Engineer: The target is the DUF465 domain-containing protein from Candidatus Schekmanbacteria, possibly one domain of it: MEDIESLIKTLKSQNEEYRNLEKSHKEYEEQLRELDKIRYPSPEETIEINRIKKLKLQGKDRMESILNEFKRKLETSRA

The starting nanobody, numbered sequentially along its chain, is: QVQLVETGGGLVQAGGSLRLSCAASGSTSSIRAMGWFRQAPGKEREFVATINLIDGYTYYADSVKGRFTISRDNGKNMVYLQMHSLKPEDTAIYYCAAGKIFIRESSGNVDYWGQGTQVTVSS

The predicted pose of the binder on its target:
């Protein structure tokens, strides 16, 4: 409980990029929820859906990379 | 309800520059995209440029790429269209547009329109 949640809380207090990525991730989820209401999306709607999905994935991958780097730094400092 | 007010239109010589502004007011948290369309005399309204207010993505009509730049302020209430290298064929009424989800090329995703501002490019 305190391991990952505490780690993320500490990371968010120290890392503006991570905070901004998390905010964007939530916003992309909201956009996709709205677009998902469309039963038969047009070509333009399909392009936008795919663009937002790609941005969401890229942001999540970056967030995980930042978290993993942070973990590695903490493990090294404890050695 | 969102209100859009355009400013900055006018008369300019070919090769000149002009900057249009659009101020959004009212329920502006409901909009996720803003953009510009234009309508020349005797023609249908056509797409010019759009900006996604969430991620800053911009998209331009081919006819204005490299000459026009759409941008926004940090508050998401102001959108600008910087126009360079203006040509007589850019003469039109320019309309600010806003969308609750997105705007790309179709006006069908536009939820709110401004009243328009005239841009006239003389040779």

Analyst: All structures and outcomes here are computed predictions, with no measured affinities behind them.

Engineer: The first edit is I101L in the binder's CDR3, where isoleucine rests against the target's Leu35. What happens?

Analyst: Predicted affinity rises sharply, and this design becomes the template. Leu101 lies against the target's Glu34 instead. Leucine branches farther from the backbone, which may fit this patch of helix better in this pose.

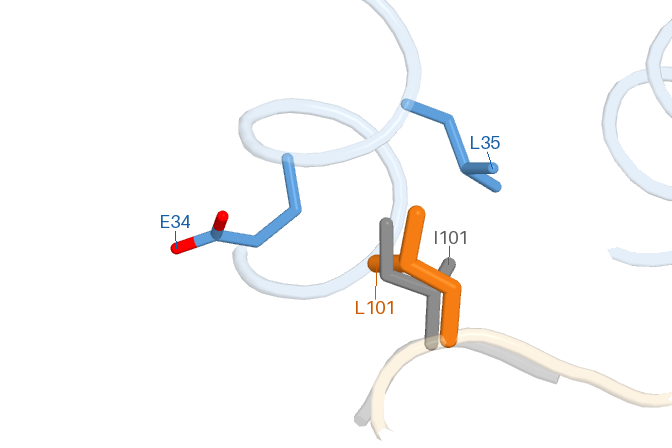
I101L beside the target's Glu34 and Leu35, with the old side chain gray, the new one orange and target residues blue. Dashes in these pictures mark polar contacts in a single prediction; the description keeps to bonds found in a majority of the models.

Engineer: Next is D55N/L101I/R104G. In CDR2, Asp55 forms a salt bridge with the target's Arg51 and touches Leu55. In CDR3, Leu101 meets the target's Glu34, and Arg104 its Glu44 and Ile47.

Analyst: The design is predicted to bind much more weakly, with no reliable placement on the target. It removes two charges that complement the target and undoes the leucine gain, so any of the edits could contribute.

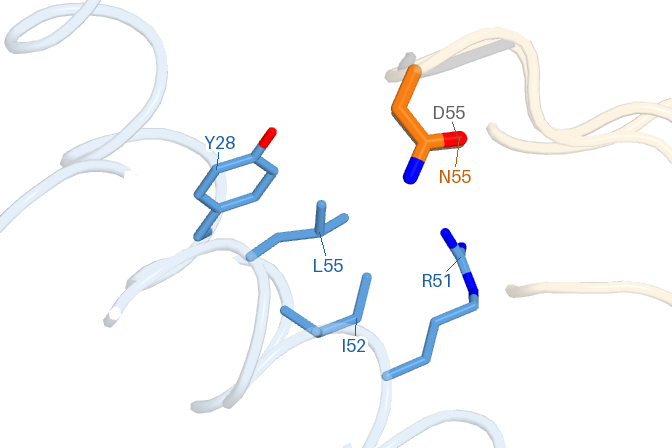
D55N, overlaid on the template's pose, near the target's Tyr28, Arg51, Ile52 and Leu55.

Engineer: What about F102L/E105V/S106V, all in CDR3? Phe102 contacts the target's Leu35, Glu44, Glu45 and Glu48. Glu105 and Ser106 make backbone hydrogen bonds to Glu44, though Glu105 also brings a like charge near it.

Analyst: Predicted affinity falls steeply, and the model cannot settle on a pose. Losing the broad ring, or reshaping the loop with two valines, may outweigh any relief of charge repulsion.

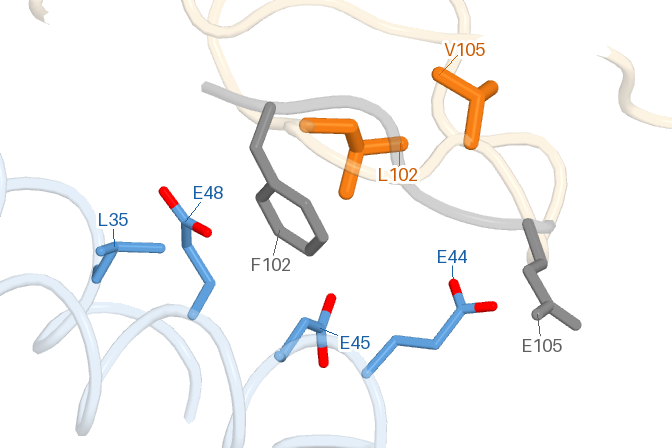
F102L and E105V, overlaid on the template's pose, with the target's Leu35, Glu44, Glu45 and Glu48.

Engineer: And Y59W in CDR2? Tyr59 has no consistent contact with the target.

Analyst: This one is predicted to bind more weakly. Trp59 finds no steady partner either, while the binder's Arg104 leaves the target's Ile47 and its Glu105 moves away from Glu44. The effect seems indirect, and the contacts do not really explain it.

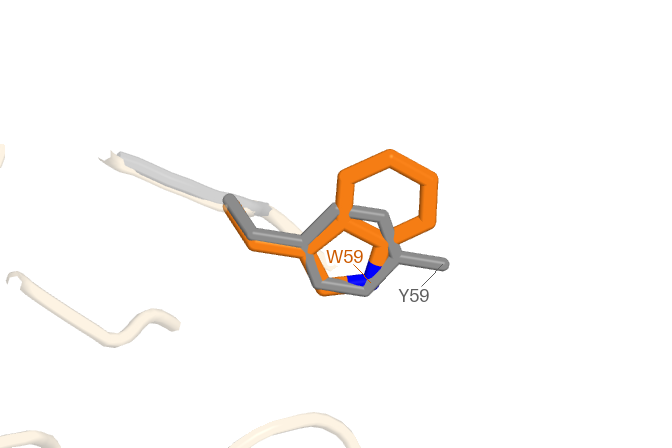
Y59W, with no target residue close enough to be drawn.

Engineer: Take D55Y/F102Y/R104I. Asp55 pairs with the target's Arg51, Phe102 covers its Leu35 and nearby glutamates, and Arg104 touches its Glu44 and Ile47.

Analyst: A large fall in predicted affinity follows, without a dependable pose. Tyrosine cannot keep the salt bridge, and isoleucine takes a positive charge away from an acidic patch, but neither is separated from the added hydroxyl at 102.

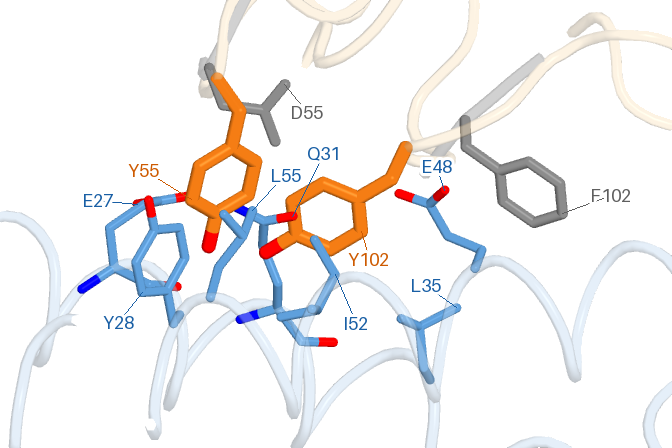
F102Y and D55Y, overlaid on the template's pose, with target residues including Tyr28, Leu35, Glu48 and Leu55.

Engineer: How does N52S/Y57N/S106L fare? In CDR2, Asn52 only grazes the target's Glu48 and Arg51, and Tyr57 lies against Arg51. The backbone of Ser106 bonds to the target's Glu44.

Analyst: Much weaker binding is predicted, and the placement is uncertain. An aromatic ring makes a good surface for arginine, so losing Tyr57 is one plausible cause among the three.

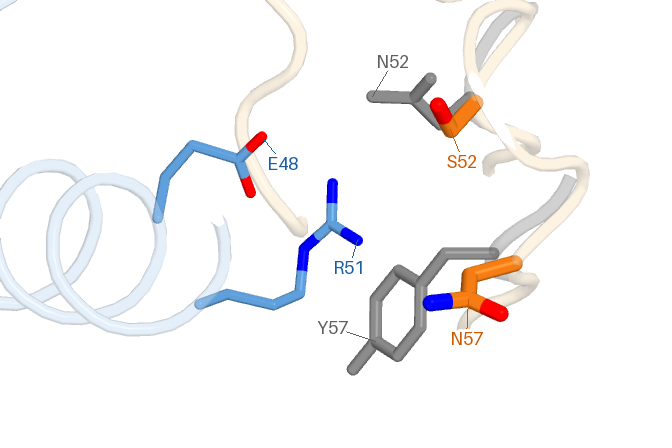
N52S and Y57N, overlaid on the template's pose, beside the target's Glu48 and Arg51.

Engineer: Then R32G/N52E/L101Y. Arg32, in CDR1, forms a salt bridge with the target's Glu27 and touches Gln31. Asn52 skims the target's Glu48 and Arg51, and Leu101 meets its Glu34.

Analyst: Predicted affinity drops a long way, and no convincing complex emerges. Glycine removes the salt bridge, glutamate may repel the target's Glu48, and tyrosine may crowd the helix. Their shares cannot be told apart.

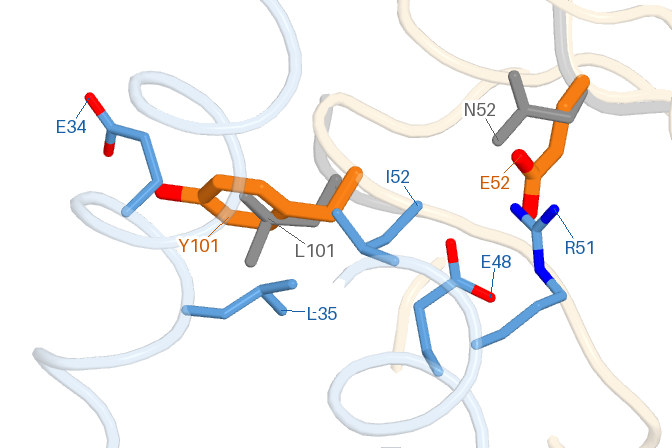
L101Y and N52E, overlaid on the template's pose, with the target's Glu34, Leu35, Glu48, Arg51 and Ile52.

Engineer: What does Y57H do alone, given that the tyrosine leans on the target's Arg51?

Analyst: The design is predicted to bind far more weakly. His57 still reaches Arg51, while the binder's Arg104 loses the target's Ile47. The smaller, more polar ring probably supports the arginine less well, so merely keeping a contact may not be enough.

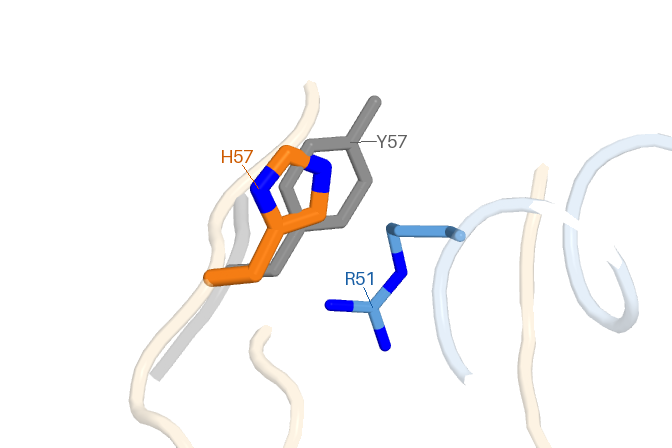
Y57H beside the target's Arg51.

Engineer: Consider N52F/F102L/N109G. Asn52 is at the edge of the target's Glu48 and Arg51, Phe102 covers its Leu35 and nearby glutamates, and Asn109 in CDR3 brushes its Glu44 and Glu45.

Analyst: Predicted affinity falls heavily, with no trustworthy pose. Both designs containing F102L do badly, which hints that the ring matters, though bulk at 52 or a looser loop from glycine could also be responsible.

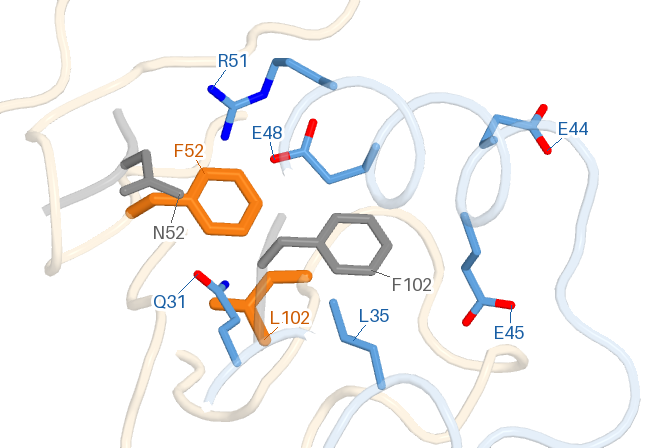
F102L and N52F with the target's Gln31, Leu35, Glu44, Glu45, Glu48 and Arg51.

Engineer: And F102Y by itself? The phenylalanine sits against the target's Leu35, Glu44, Glu45 and Glu48.

Analyst: One added hydroxyl brings a large predicted loss and leaves the pose unresolved. It may lack room, or be buried without a suitable partner. This edit could be enough to explain the result for D55Y/F102Y/R104I.

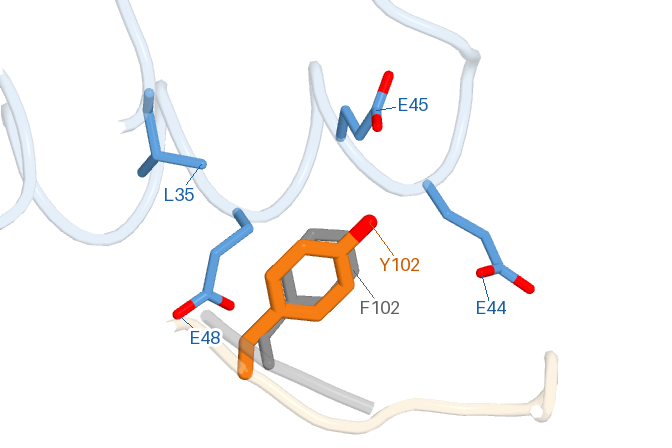
F102Y among the target's Leu35, Glu44, Glu45 and Glu48.

Engineer: Next is R32Y/Y59W/N109L. Arg32 pairs with the target's Glu27 and touches Gln31, Tyr59 has no steady partner, and Asn109 hardly reaches the target's Glu44 and Glu45.

Analyst: This design is predicted to bind more tightly and becomes the template. The pose shifts. Tyr32 lies along the target's Glu27, Glu30 and Gln31, hydrogen bonding to Glu30. Trp59 covers its Glu44, Ile47 and Glu48, bonding to Glu48, and Leu109 meets its Glu34, Lys37 and Ile38.

The binder's Asn52 gains hydrogen bonds to the target's Gln31 and Glu48, and Ile54 reaches its Tyr28. In exchange, Asp55 leaves the target's Leu55, and Phe102 leaves its Leu35 and Glu44. The new side chains probably exploit the carbon stems of charged residues, with the rings also donating hydrogen bonds. Since Y59W alone lowers predicted affinity, the credit belongs to the combination.

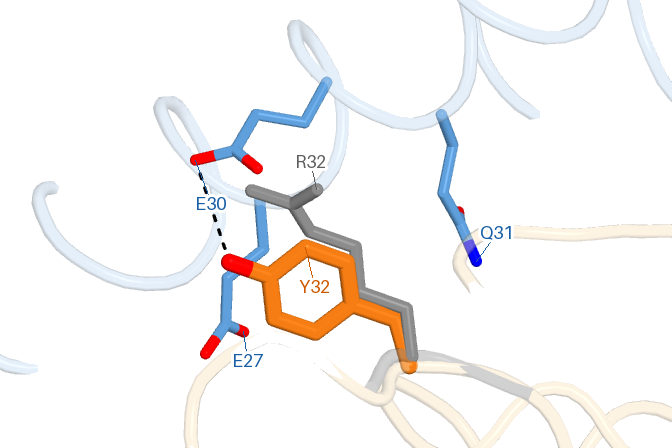
R32Y, with the old binder laid onto the new pose, beside the target's Glu27, Glu30 and Gln31.

Engineer: What about L101I on this template? Leu101 now touches the target's Gln31, Leu35 and Glu48.

Analyst: Predicted affinity rises, and the edit stays in the template. Ile101 keeps the target's Gln31 and Leu35 and trades Glu48 for Glu34. The earlier preference is reversed, presumably because the shifted pose offers a differently shaped space.

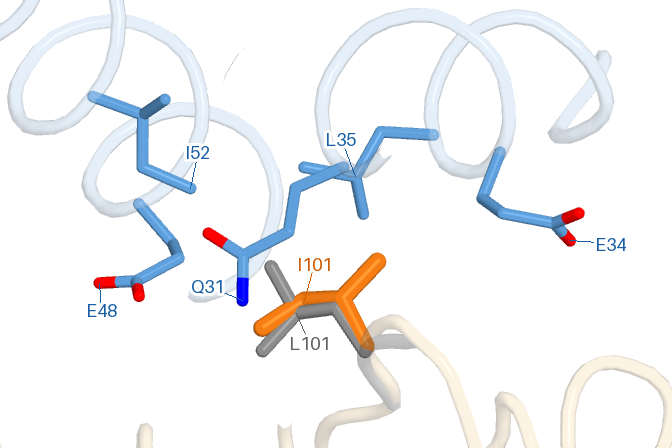
L101I with the target's Gln31, Glu34, Leu35, Glu48 and Ile52.

Engineer: Then I54H in CDR2, where isoleucine nestles against the target's Glu27, Tyr28 and Gln31.

Analyst: Binding is predicted to be far weaker. His54 hydrogen bonds to the target's Ser24 and keeps Glu27 and Tyr28, but loses Gln31. The binder's Asn52 also loses its bond to Glu48, and its Lys100 loses Glu30 and a backbone bond to Gln31. The new bond apparently cannot repay the disturbed fit.

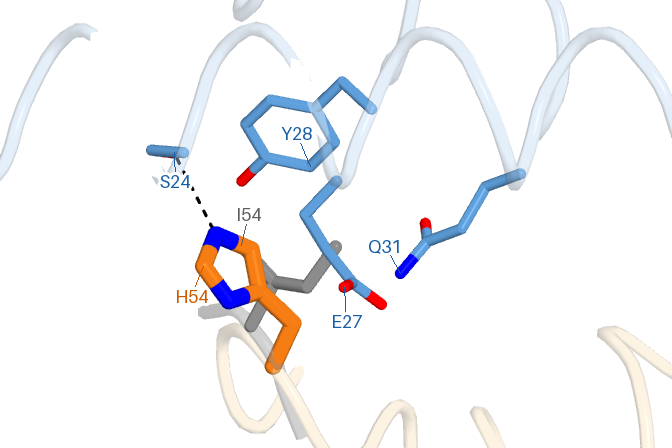
I54H with the target's Ser24, Glu27, Tyr28 and Gln31.

Engineer: How about Y32W? Tyr32 spans the target's Glu27, Glu30 and Gln31, with a hydrogen bond to Glu30.

Analyst: Predicted affinity falls sharply. Trp32 contacts the target's Glu30, Gln31 and Glu34, giving up Glu27 and the hydrogen bond. The binder's Asn52 loses its bond to Gln31, and Trp59 loses packing against Glu44 and Glu48. The bulkier ring probably nudges CDR2 out of position.

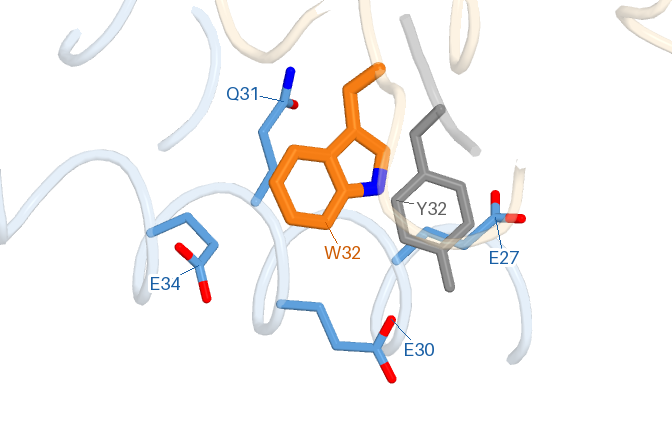
Y32W with the target's Glu27, Glu30, Gln31 and Glu34.

Engineer: And I101H, replacing the isoleucine that touches the target's Gln31, Glu34 and Leu35?

Analyst: It is predicted to bind much more weakly. His101 retains only Leu35, and the binder's Arg104 loses its salt bridge to the target's Glu44. A flat polar ring seems a poor substitute for a branched hydrocarbon here.

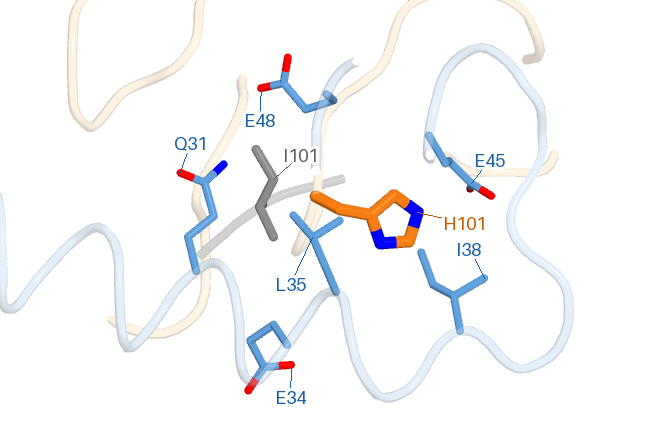
I101H with the target's Gln31, Glu34, Leu35, Ile38, Glu45 and Glu48.

Engineer: Take N52V/I54A/Y57N. Asn52 hydrogen bonds to the target's Gln31 and Glu48, Ile54 touches its Glu27, Tyr28 and Gln31, and Tyr57 rests on its Arg51.

Analyst: The fall in predicted affinity is large, and no pose is reliable. Valine's side chain cannot hydrogen bond, and the other edits shrink packing surfaces, so CDR2 probably loses its grip in several places.

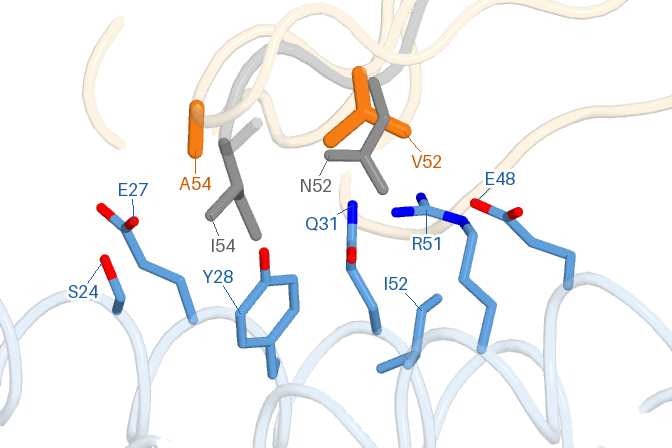
N52V and I54A, overlaid on the template's pose, with target residues including Glu27, Tyr28, Gln31 and Glu48.

Engineer: What does I101P do? Ile101 still sits against the target's Gln31, Glu34 and Leu35.

Analyst: Far weaker binding is predicted. Pro101 touches only Gln31. The binder's Ile54 loses the target's Gln31, Asp55 its packing on Tyr28, and Lys100 its packing on Glu30. Proline has less reach and restricts the backbone, which may distort CDR3.

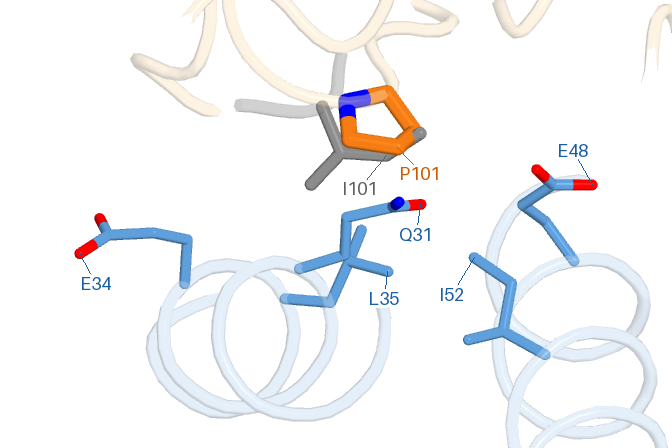
I101P with the target's Gln31, Glu34, Leu35, Glu48 and Ile52.

Engineer: Which design is best overall?

Analyst: The template with R32Y/Y59W/N109L and isoleucine restored at 101. It has a confidently modelled interface and is predicted to bind much more tightly than the start: QVQLVETGGGLVQAGGSLRLSCAASGSTSSIYAMGWFRQAPGKEREFVATINLIDGYTWYADSVKGRFTISRDNGKNMVYLQMHSLKPEDTAIYYCAAGKIFIRESSGLVDYWGQGTQVTVSS

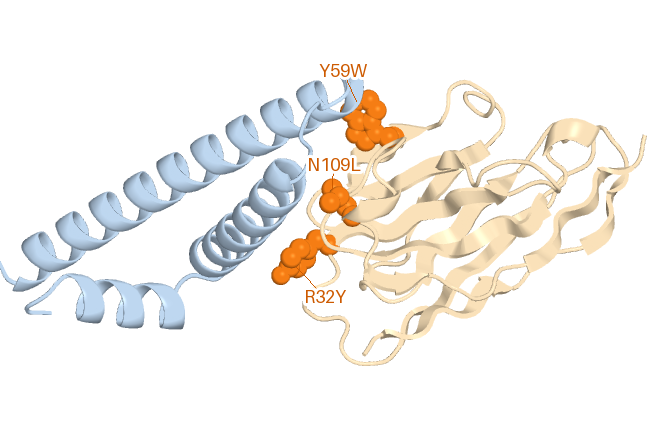
The final complex, with the target pale blue, the binder pale orange and side chains that differ from the start as orange spheres.

Engineer: So what does this target want from a binder?

Analyst: The predictions favor close packing along its glutamate-rich helices, supported by well-placed polar groups. On the binder, that means tyrosine at 32 bonding to the target's Glu30, asparagine at 52 bridging its Gln31 and Glu48, isoleucine at 54 against its Tyr28, and tyrosine at 57 against its Arg51. Position 101 needs a branched hydrocarbon near the target's Leu35, with the choice depending on pose. Trp59 and Leu109 are favored as a set with Tyr32.

Complementary charges complete the modelled interface, though none is tested alone: the binder's Asp55, Lys100, Arg104 and framework Lys76 pair with the target's Arg51, Glu30, Glu44 and Glu27, respectively. The predictions argue against histidine at 54 or 101, proline at 101, tryptophan at 32 and, at least in the earlier pose, histidine at 57 or tyrosine in place of Phe102.